Editing a nanobody against ZapA

Our target is the cell division protein ZapA from Massilia sp. Root418, or possibly one domain of it: MQEEIVMLDLNPSFTYDDVTRSLNEHIEFTASLVRDYRTQGKPGEARLLANSLSGAFALWERITRGQQRKDDALRLEQAIGRLQAEATPG

Our starting binder is a nanobody, numbered sequentially along its chain: DVQLVESGGGVVQPGGSLRLSCVASGYTLRGFVLGWYRQAPGKEREKVAHIASPQYTSYADSAKGRFTISRDESKNTVYLQMNSLRPEDTAAYYCRAETYVTGIDYWGQGTLVTVSS

Predicted starting complex, target first:
């Protein structure tokens, strides 16, 4: 009886949708900052921000291992790649 | 088809406050970066603020400390609280909803803010 109550009181964990939404929000905000730095004539800062998303994606892959939806991973990786290309100075 | 409708504009004295609202219909704003832009007569449209989530906000230098952007997912609405208004804040204010990941970009038709004595 008491052990069942303790199990029912387990803290909620992050779901796949929770962590995927968090990465999506981070990409969206980082994109807005990259564009801000570019309009300020700061392409080095833009590139550093965009490149940081590779680490965020790697963390998402680790957290979601075994649960990934193929379309989500492709879409998020492609969005990050596009942003990194936009941040590369010409 | 998504429609963004701004409201809350009007005429206010310097030092006054206004709260702008932007309600979306036809689509949920979840996942969008929401923003407020403004255009004064004879000037280019400029960003005032944008928000992806409560932890992810950005403001133009001219708005920092005076304006606050927020969103209410349950009402599908983004707000701009404008305090300590100045005559140079006079402009048409536009709501924007965009996603970088999927390339969506929507604009409202604007609401006029006039700050004058």
């Amino acid at each position: 009886m008491q052990e069942e109550i303790v199990m029912l009181d387990l803290n909620p964990s992050f779901t796949y949708d929770d962590v995927t939404r968090s990465l999506n929000e981070h990409i969206e905000f980082t994109a807005s900052l990259v564009r801000d730095y570019r309009t300020q004539g700061k392409p080095g800062e833009a590139r550093l921000l965009a490149n940081s998303l590779s680490g965020a994606f790697a963390l998402w892959e680790r957290i979601t291992r075994g649960q990934q939806r193929k379309d989500d991973a492709l879409r998020l990786e492609q969005a990050i790649g596009r942003l990194q290309a936009e941040a590369t100075p010409g | 088809d998504v429609q963004l409708v701004e409201s809350g504009g009007g005429v206010v004295q310097p030092g006054g406050s206004l709260r702008l609202s932007c309600v979306a219909s036809g689509y949920t704003l979840r996942g969008f970066v929401l923003g407020w832009y403004r255009q004064a007569p004879g000037k280019e449209r400029e960003k005032v603020a944008h928000i992806a989530s409560p932890q992810y906000t950005s403001y133009a230098d001219s708005a920092k400390g005076r304006f606050t952007i927020s969103r209410d997912e349950s009402k599908n609405t983004v707000y701009l609280q404008m305090n300590s208004l100045r005559p140079e804040d006079t402009a048409a204010y536009y709501c924007r909803a965009e996603t970088y990941v999927t390339g969506i970009d929507y604009w409202g038709q604007g609401t006029l803010v006039t700050v004058s004595s």

Every structure and binding outcome here comes from a prediction model, and none is measured.

We begin with S58Y, in the binder's CDR2, where the serine rests against the target's F29. Checked in silico, it looks like a wash. The tyrosine keeps F29 and reaches the target's L33, and hydrogen bonds appear elsewhere, but the binder's V101 loses touch with the target's A79. Perhaps these changes cancel. The starting design remains the current lead.

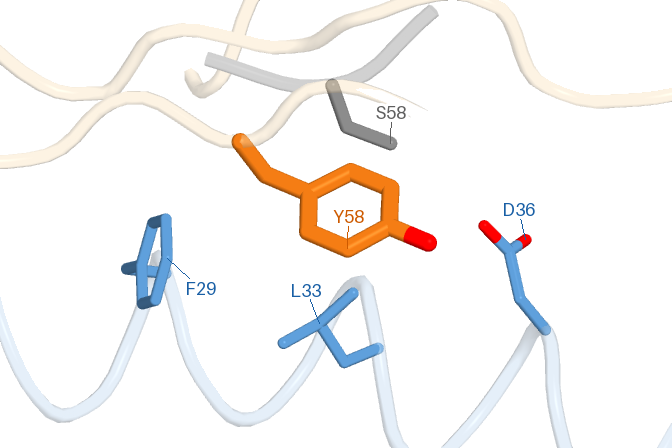
S58Y beside the target's F29, L33 and D36, with the old side chain gray, the new one orange and target residues blue. Dashes in these pictures mark polar contacts in a single prediction; the discussion ignores those that don't recur across predictions.

Next we combine G31Y, T57Y and Y100H. The binder's G31, in CDR1, brushes the target's N24 and E28, and T57, in CDR2, brushes F29. Y100, in CDR3, lies against the target's A31, R35, A79, R82, L83 and E86, and hydrogen-bonds to E86 and the L83 backbone, while its own backbone bonds to E28. The predicted outcome is a loss of binding. The model cannot place this mutant reliably. Histidine may be too short to replace that tyrosine, though any of the edits could be responsible.

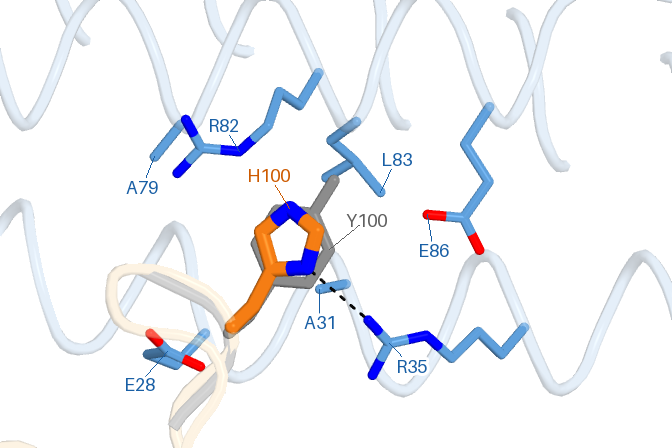
Y100H with the target's E28, A31, R35, A79, R82, L83 and E86.

Now take A52L and T99N. The binder's A52, in CDR2, touches the target's F29, and T99, in CDR3, grazes E28. Under this mutant, interaction with the target is predicted to be disfavoured. No trustworthy complex emerges, so contacts cannot tell us why, and we keep the current lead.

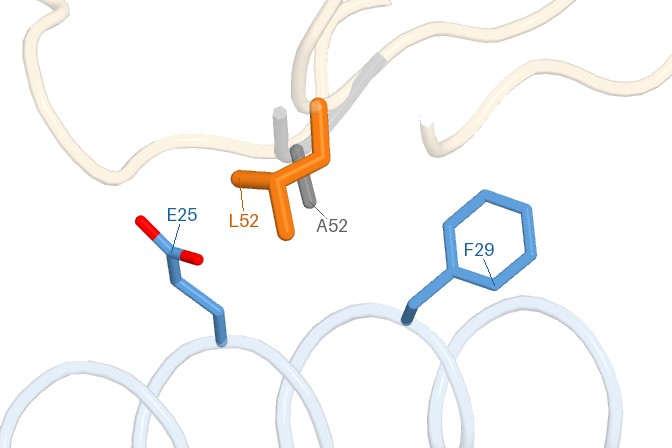
A52L near the target's E25 and F29.

Consider V33H, T57S and Y100W. The binder's V33, in CDR1, sits against the target's E28, T57 skims F29, and Y100 bridges the helices carrying A31 and L83. Checked in silico, this looks like a large downgrade, with no dependable binding arrangement. Tryptophan is bulkier and lacks tyrosine's hydroxyl, and histidine may crowd the valine's space, but we cannot separate these effects.

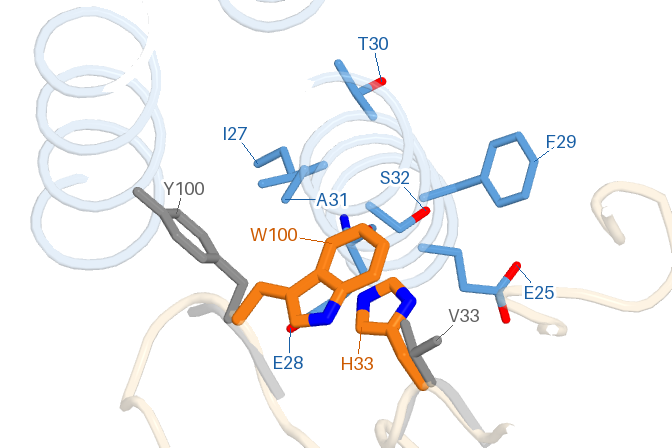
Y100W and V33H laid onto the earlier design's pose, near target residues including E28, F29, A31 and S32.

The next mutant pairs G31A with S58G. The glycine lightly touches the target's N24 and E28, and the serine meets F29. The computed outcome is a loss of binding, and the placement is uncertain. Stripping position 58 of its side chain may cost contact and loosen the backbone, although G31A could matter too.

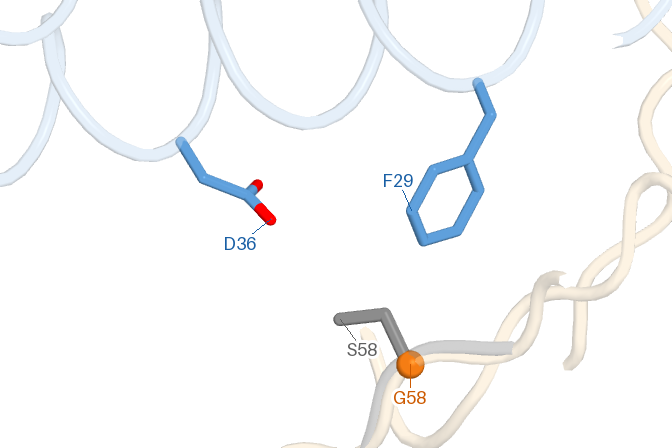
S58G laid onto the earlier design's pose, with the target's F29 and D36.

Here is Y100N on its own, replacing the ring that stretches from the target's A31 and R35 to L83 and E86. Under this mutant, interaction is predicted to be strongly disfavoured, and the model finds no convincing complex. This time we can assign the effect to one position. Asparagine can make hydrogen bonds, but it probably lacks the reach and broad surface this site needs.

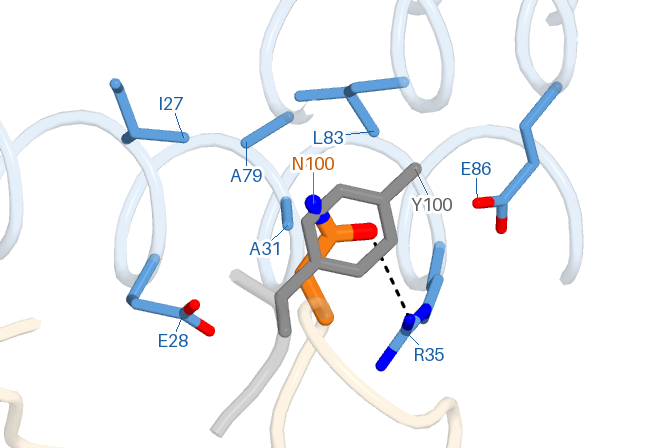
Y100N among target residues including A31, R35, L83 and E86.

We turn to G31V, E98R and Y100P. G31 sits lightly by the target's N24 and E28, the CDR3 residue E98 forms a salt bridge with the target's R35, and Y100 bonds to E28 through its backbone. Checked in silico, this looks like a severe downgrade, without a reliable structure. Arginine would put like charges together, and proline removes both the ring and the backbone NH. Either could contribute, as could the valine.

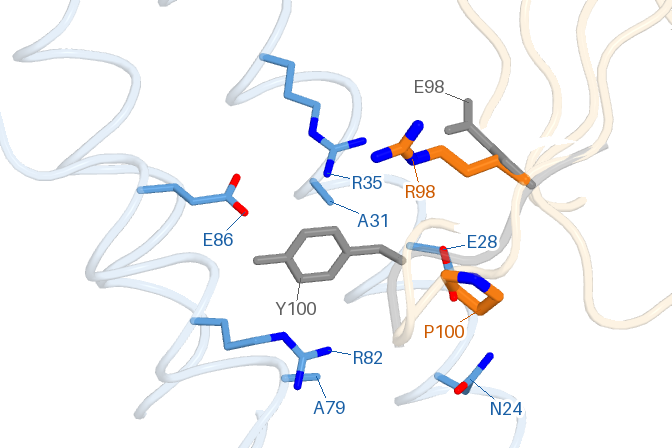
Y100P and E98R laid onto the earlier design's pose, with target residues including E28, R35, R82 and E86.

Now we try S53T with T102E. The binder's S53, in CDR2, just reaches the target's E25, and T102, in CDR3, has no consistent partner. The predicted outcome is a gain in binding. E102 forms a salt bridge with the target's R75, while T53 only grazes F29. CDR2 also rearranges its contacts: H50 and A52 ease off F29, H50 loses its bond to S32, Y56 reaches L33, and both Y56 and S58 hydrogen-bond to the target's D36. The new charge pair is a plausible cause, though neither edit is tested alone. We carry both forward in the current lead.

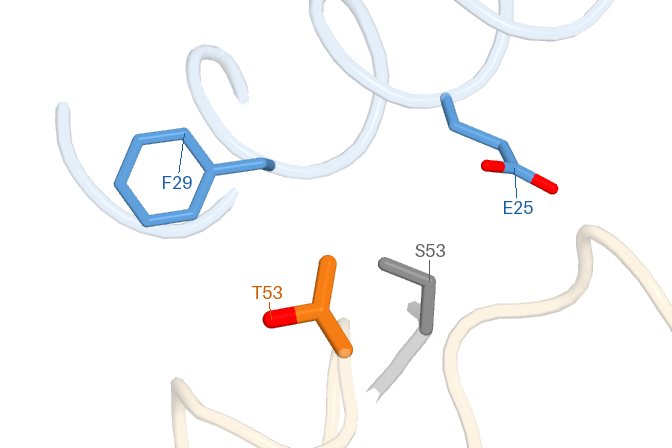
S53T beside the target's E25 and F29.

On that background come V33H, A52Q and V101G. V33 and A52 now make only glancing contact around the target's S32. V101, in CDR3, nestles among the target's N24, I27, R75 and A79, with backbone bonds to E28 and R82. Under this mutant, interaction is expected to be heavily disfavoured, and no credible placement appears. Glycine would leave the valine's niche empty, though the larger polar residues at 33 and 52 may also fit poorly.

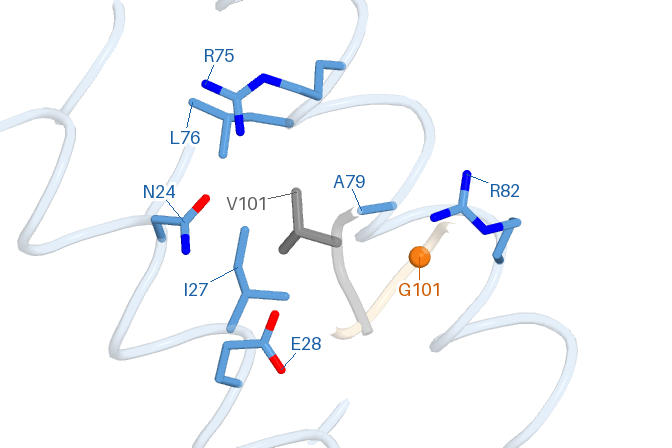
V101G laid onto the earlier design's pose, among target residues including N24, I27, R75 and A79.

What about V101M alone, changing that same valine between the target's I27 and A79? Checked in silico, it looks like a downgrade. Methionine touches N24, E28, R75 and A79 but gives up I27 and the backbone bond to R82. Meanwhile the binder's H50 and S58 return to F29, and Y56 and S58 lose their bonds to D36. In this pose, the longer chain seems to disturb a fit that valine already provides. The valine stays.

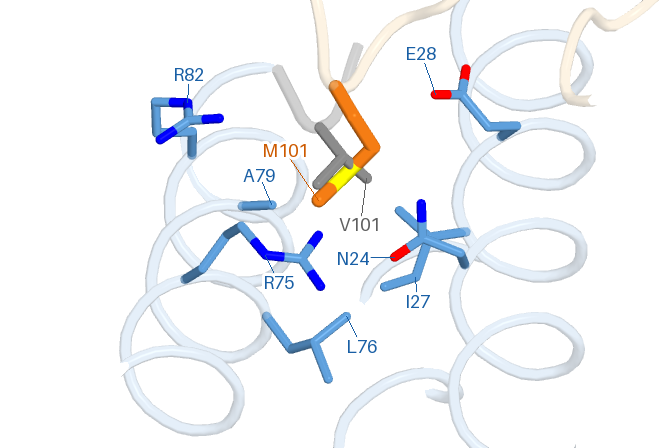
V101M with the target's N24, I27, E28, R75, L76, A79 and R82.

The next mutant edits CDR2 with H50S, Y56T and S58E. H50 rests on the target's S32, Y56 covers F29, S32 and L33, and both Y56 and S58 bond to D36. The modelled outcome is a large loss of binding, with no well-defined complex. Removing rings from a hydrophobic patch and putting an acid near D36 both seem unfavourable, but their shares are unknown.

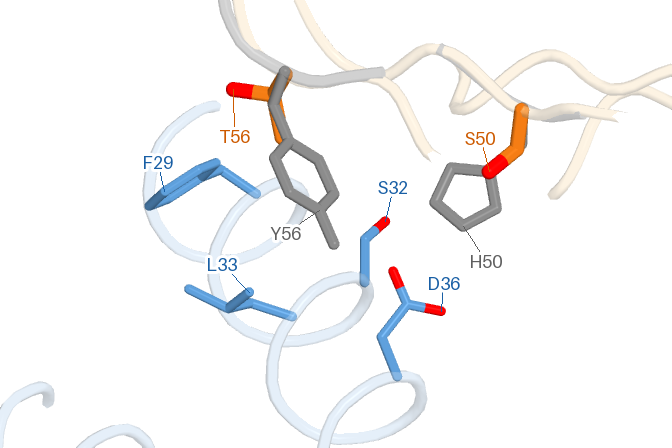
Y56T and H50S laid onto the earlier design's pose, with the target's F29, S32, L33 and D36.

Now we bring together A52L, S58Y and T99N. In the current lead, A52 skims the target's F29 and S32, S58 bonds to D36, and T99 brushes E28. Under this mutant, interaction is predicted to be favoured. The binder shifts, setting L52 against E25 and F29 and Y58 against F29 and L33, while N99 stays marginal. In the binder's framework, Y37 gains a hydrogen bond to D36 and K47 gains one to S32. Y56 lets go of L33 and D36, and the binder's R30 moves away from the like-charged target residue R21.

Remember that on the starting design, S58Y made little predicted difference and the other pair did harm. The larger side chains may cover F29 well only together, or only on this background. All three edits join the current lead.

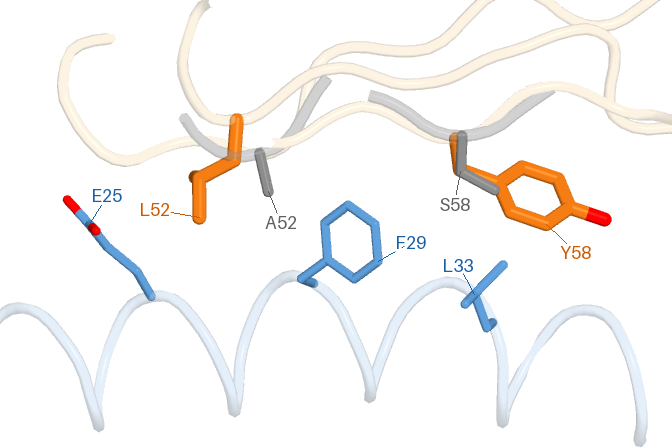
A52L and S58Y with the target's E25, F29 and L33, the old binder laid onto the new pose.

Next are Y56F, Y58V and Y100L. Y56 now hydrogen-bonds to the target's H26 and lies against H26 and F29, Y58 covers F29 and L33, and Y100 retains its bonds to L83 and E86. Checked in silico, this looks like a major downgrade, and the model cannot settle on a complex. All the replacements are hydrophobic, so greasiness alone appears insufficient. The lost hydroxyls, the lost rings or both may matter.

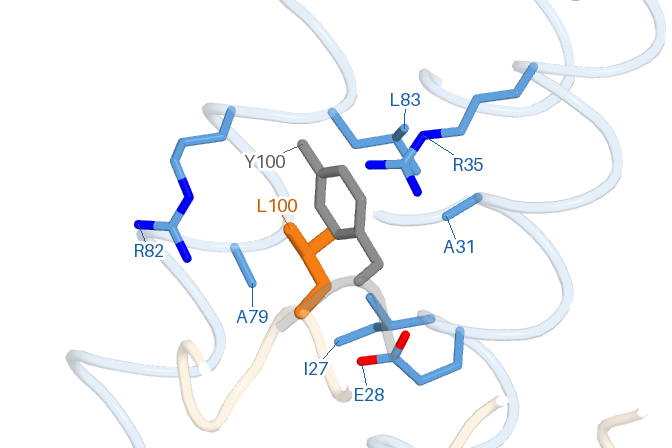
Y100L among target residues including A31, R35, A79, R82 and L83.

Then we have R96M. This CDR3 arginine forms a salt bridge with the target's D36 but also sits close to the positively charged R35. The predicted outcome is a steep loss of binding, with no reliable placement. Since the edit stands alone, we can infer that the bridge, or the arginine's support of its loop, outweighs any repulsion. We keep R96.

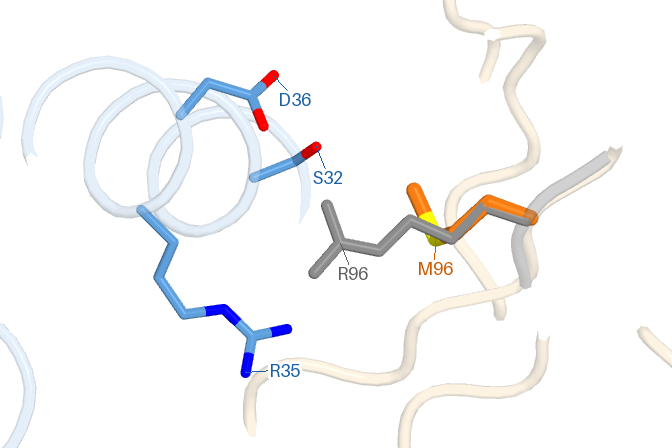
R96M laid onto the earlier design's pose, with the target's S32, R35 and D36.

We return to V101M. In the shifted pose, the valine touches only the target's R75, apart from its backbone bond to E28. Under this mutant, interaction is predicted to be favoured. Methionine keeps the backbone bond and reaches N24, I27 and A79. Earlier, valine already touched those residues, whereas here the extra length seems to recover contacts that had slipped out of reach. M101 enters the current lead.

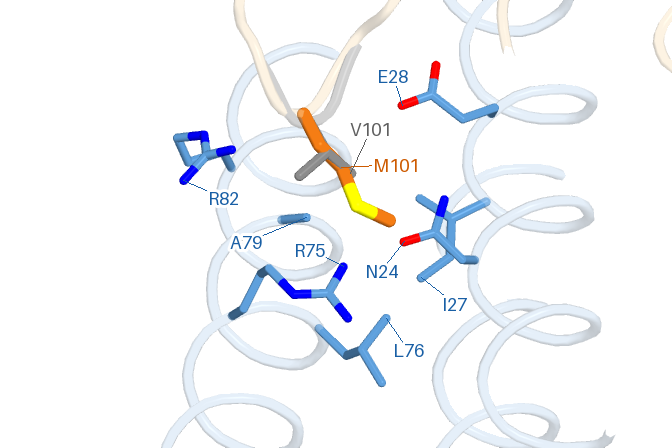
V101M in the shifted pose, among target residues including N24, I27, E28 and A79.

Now take Y100A, at the tyrosine lying along the target's A31, R35, A79, R82, L83 and E86. Checked in silico, it looks like a downgrade. The complex still forms in the model, but alanine keeps only the backbone bond to E28. That suggests the side chain itself contributes, in agreement with Y100N, and so the tyrosine stays.

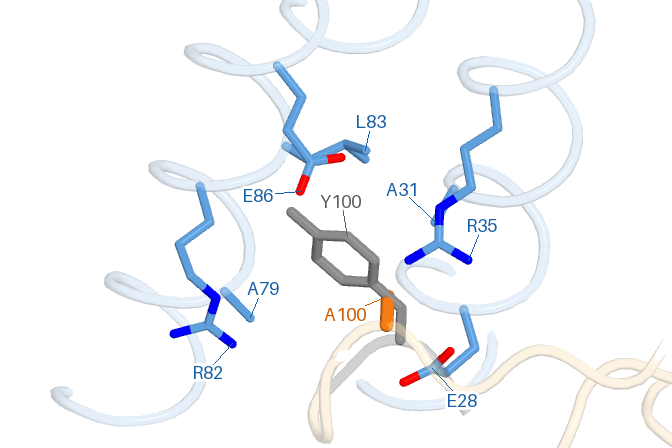
Y100A with the target's E28, A31, R35, A79, R82, L83 and E86.

Our best design therefore carries A52L, S53T, S58Y, T99N, V101M and T102E. It is predicted to bind far better than the start, with moderate confidence in its interface. Here is its sequence: DVQLVESGGGVVQPGGSLRLSCVASGYTLRGFVLGWYRQAPGKEREKVAHILTPQYTYYADSAKGRFTISRDESKNTVYLQMNSLRPEDTAAYYCRAENYMEGIDYWGQGTLVTVSS

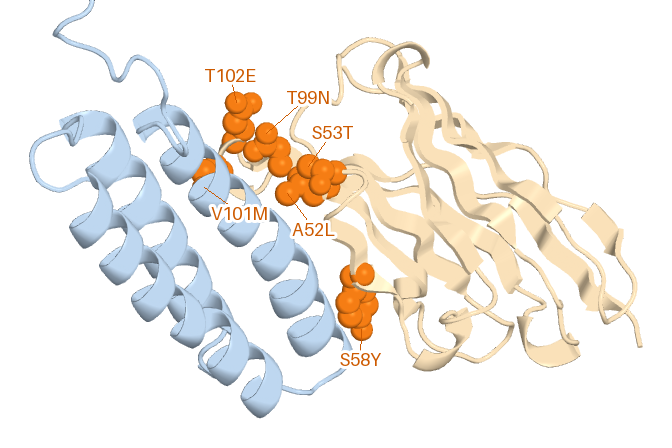
The whole final complex, with the target pale blue, the binder pale orange and side chains that differ from the start as orange spheres.

So what does this target want? The predictions favour tyrosine at binder position 100, spanning the target's helices and hydrogen-bonding to E86 and the L83 backbone. Beside it, position 101 wants a hydrophobic chain sized to reach I27 and A79, which is methionine in the final pose. The backbone at both positions bonds to the target's E28.

Around the target's F29 and L33, they favour broad cover from the binder's H50, L52, Y56 and Y58, with hydrogen bonds to H26 and S32. The target's D36 is met by R96, K47 and Y37, and its R35 by D105, while the binder's E98 bonds to S32. An acid at 102 may help, although its bridge to R75 is not among the final contacts.

The predictions argue against shrinking Y100 or neutralising R96 and, less directly, against stripping rings from CDR2 or putting histidine at 33. They also favour revisiting an edit after the pose changes, because the same side chain can suit one arrangement and disturb another.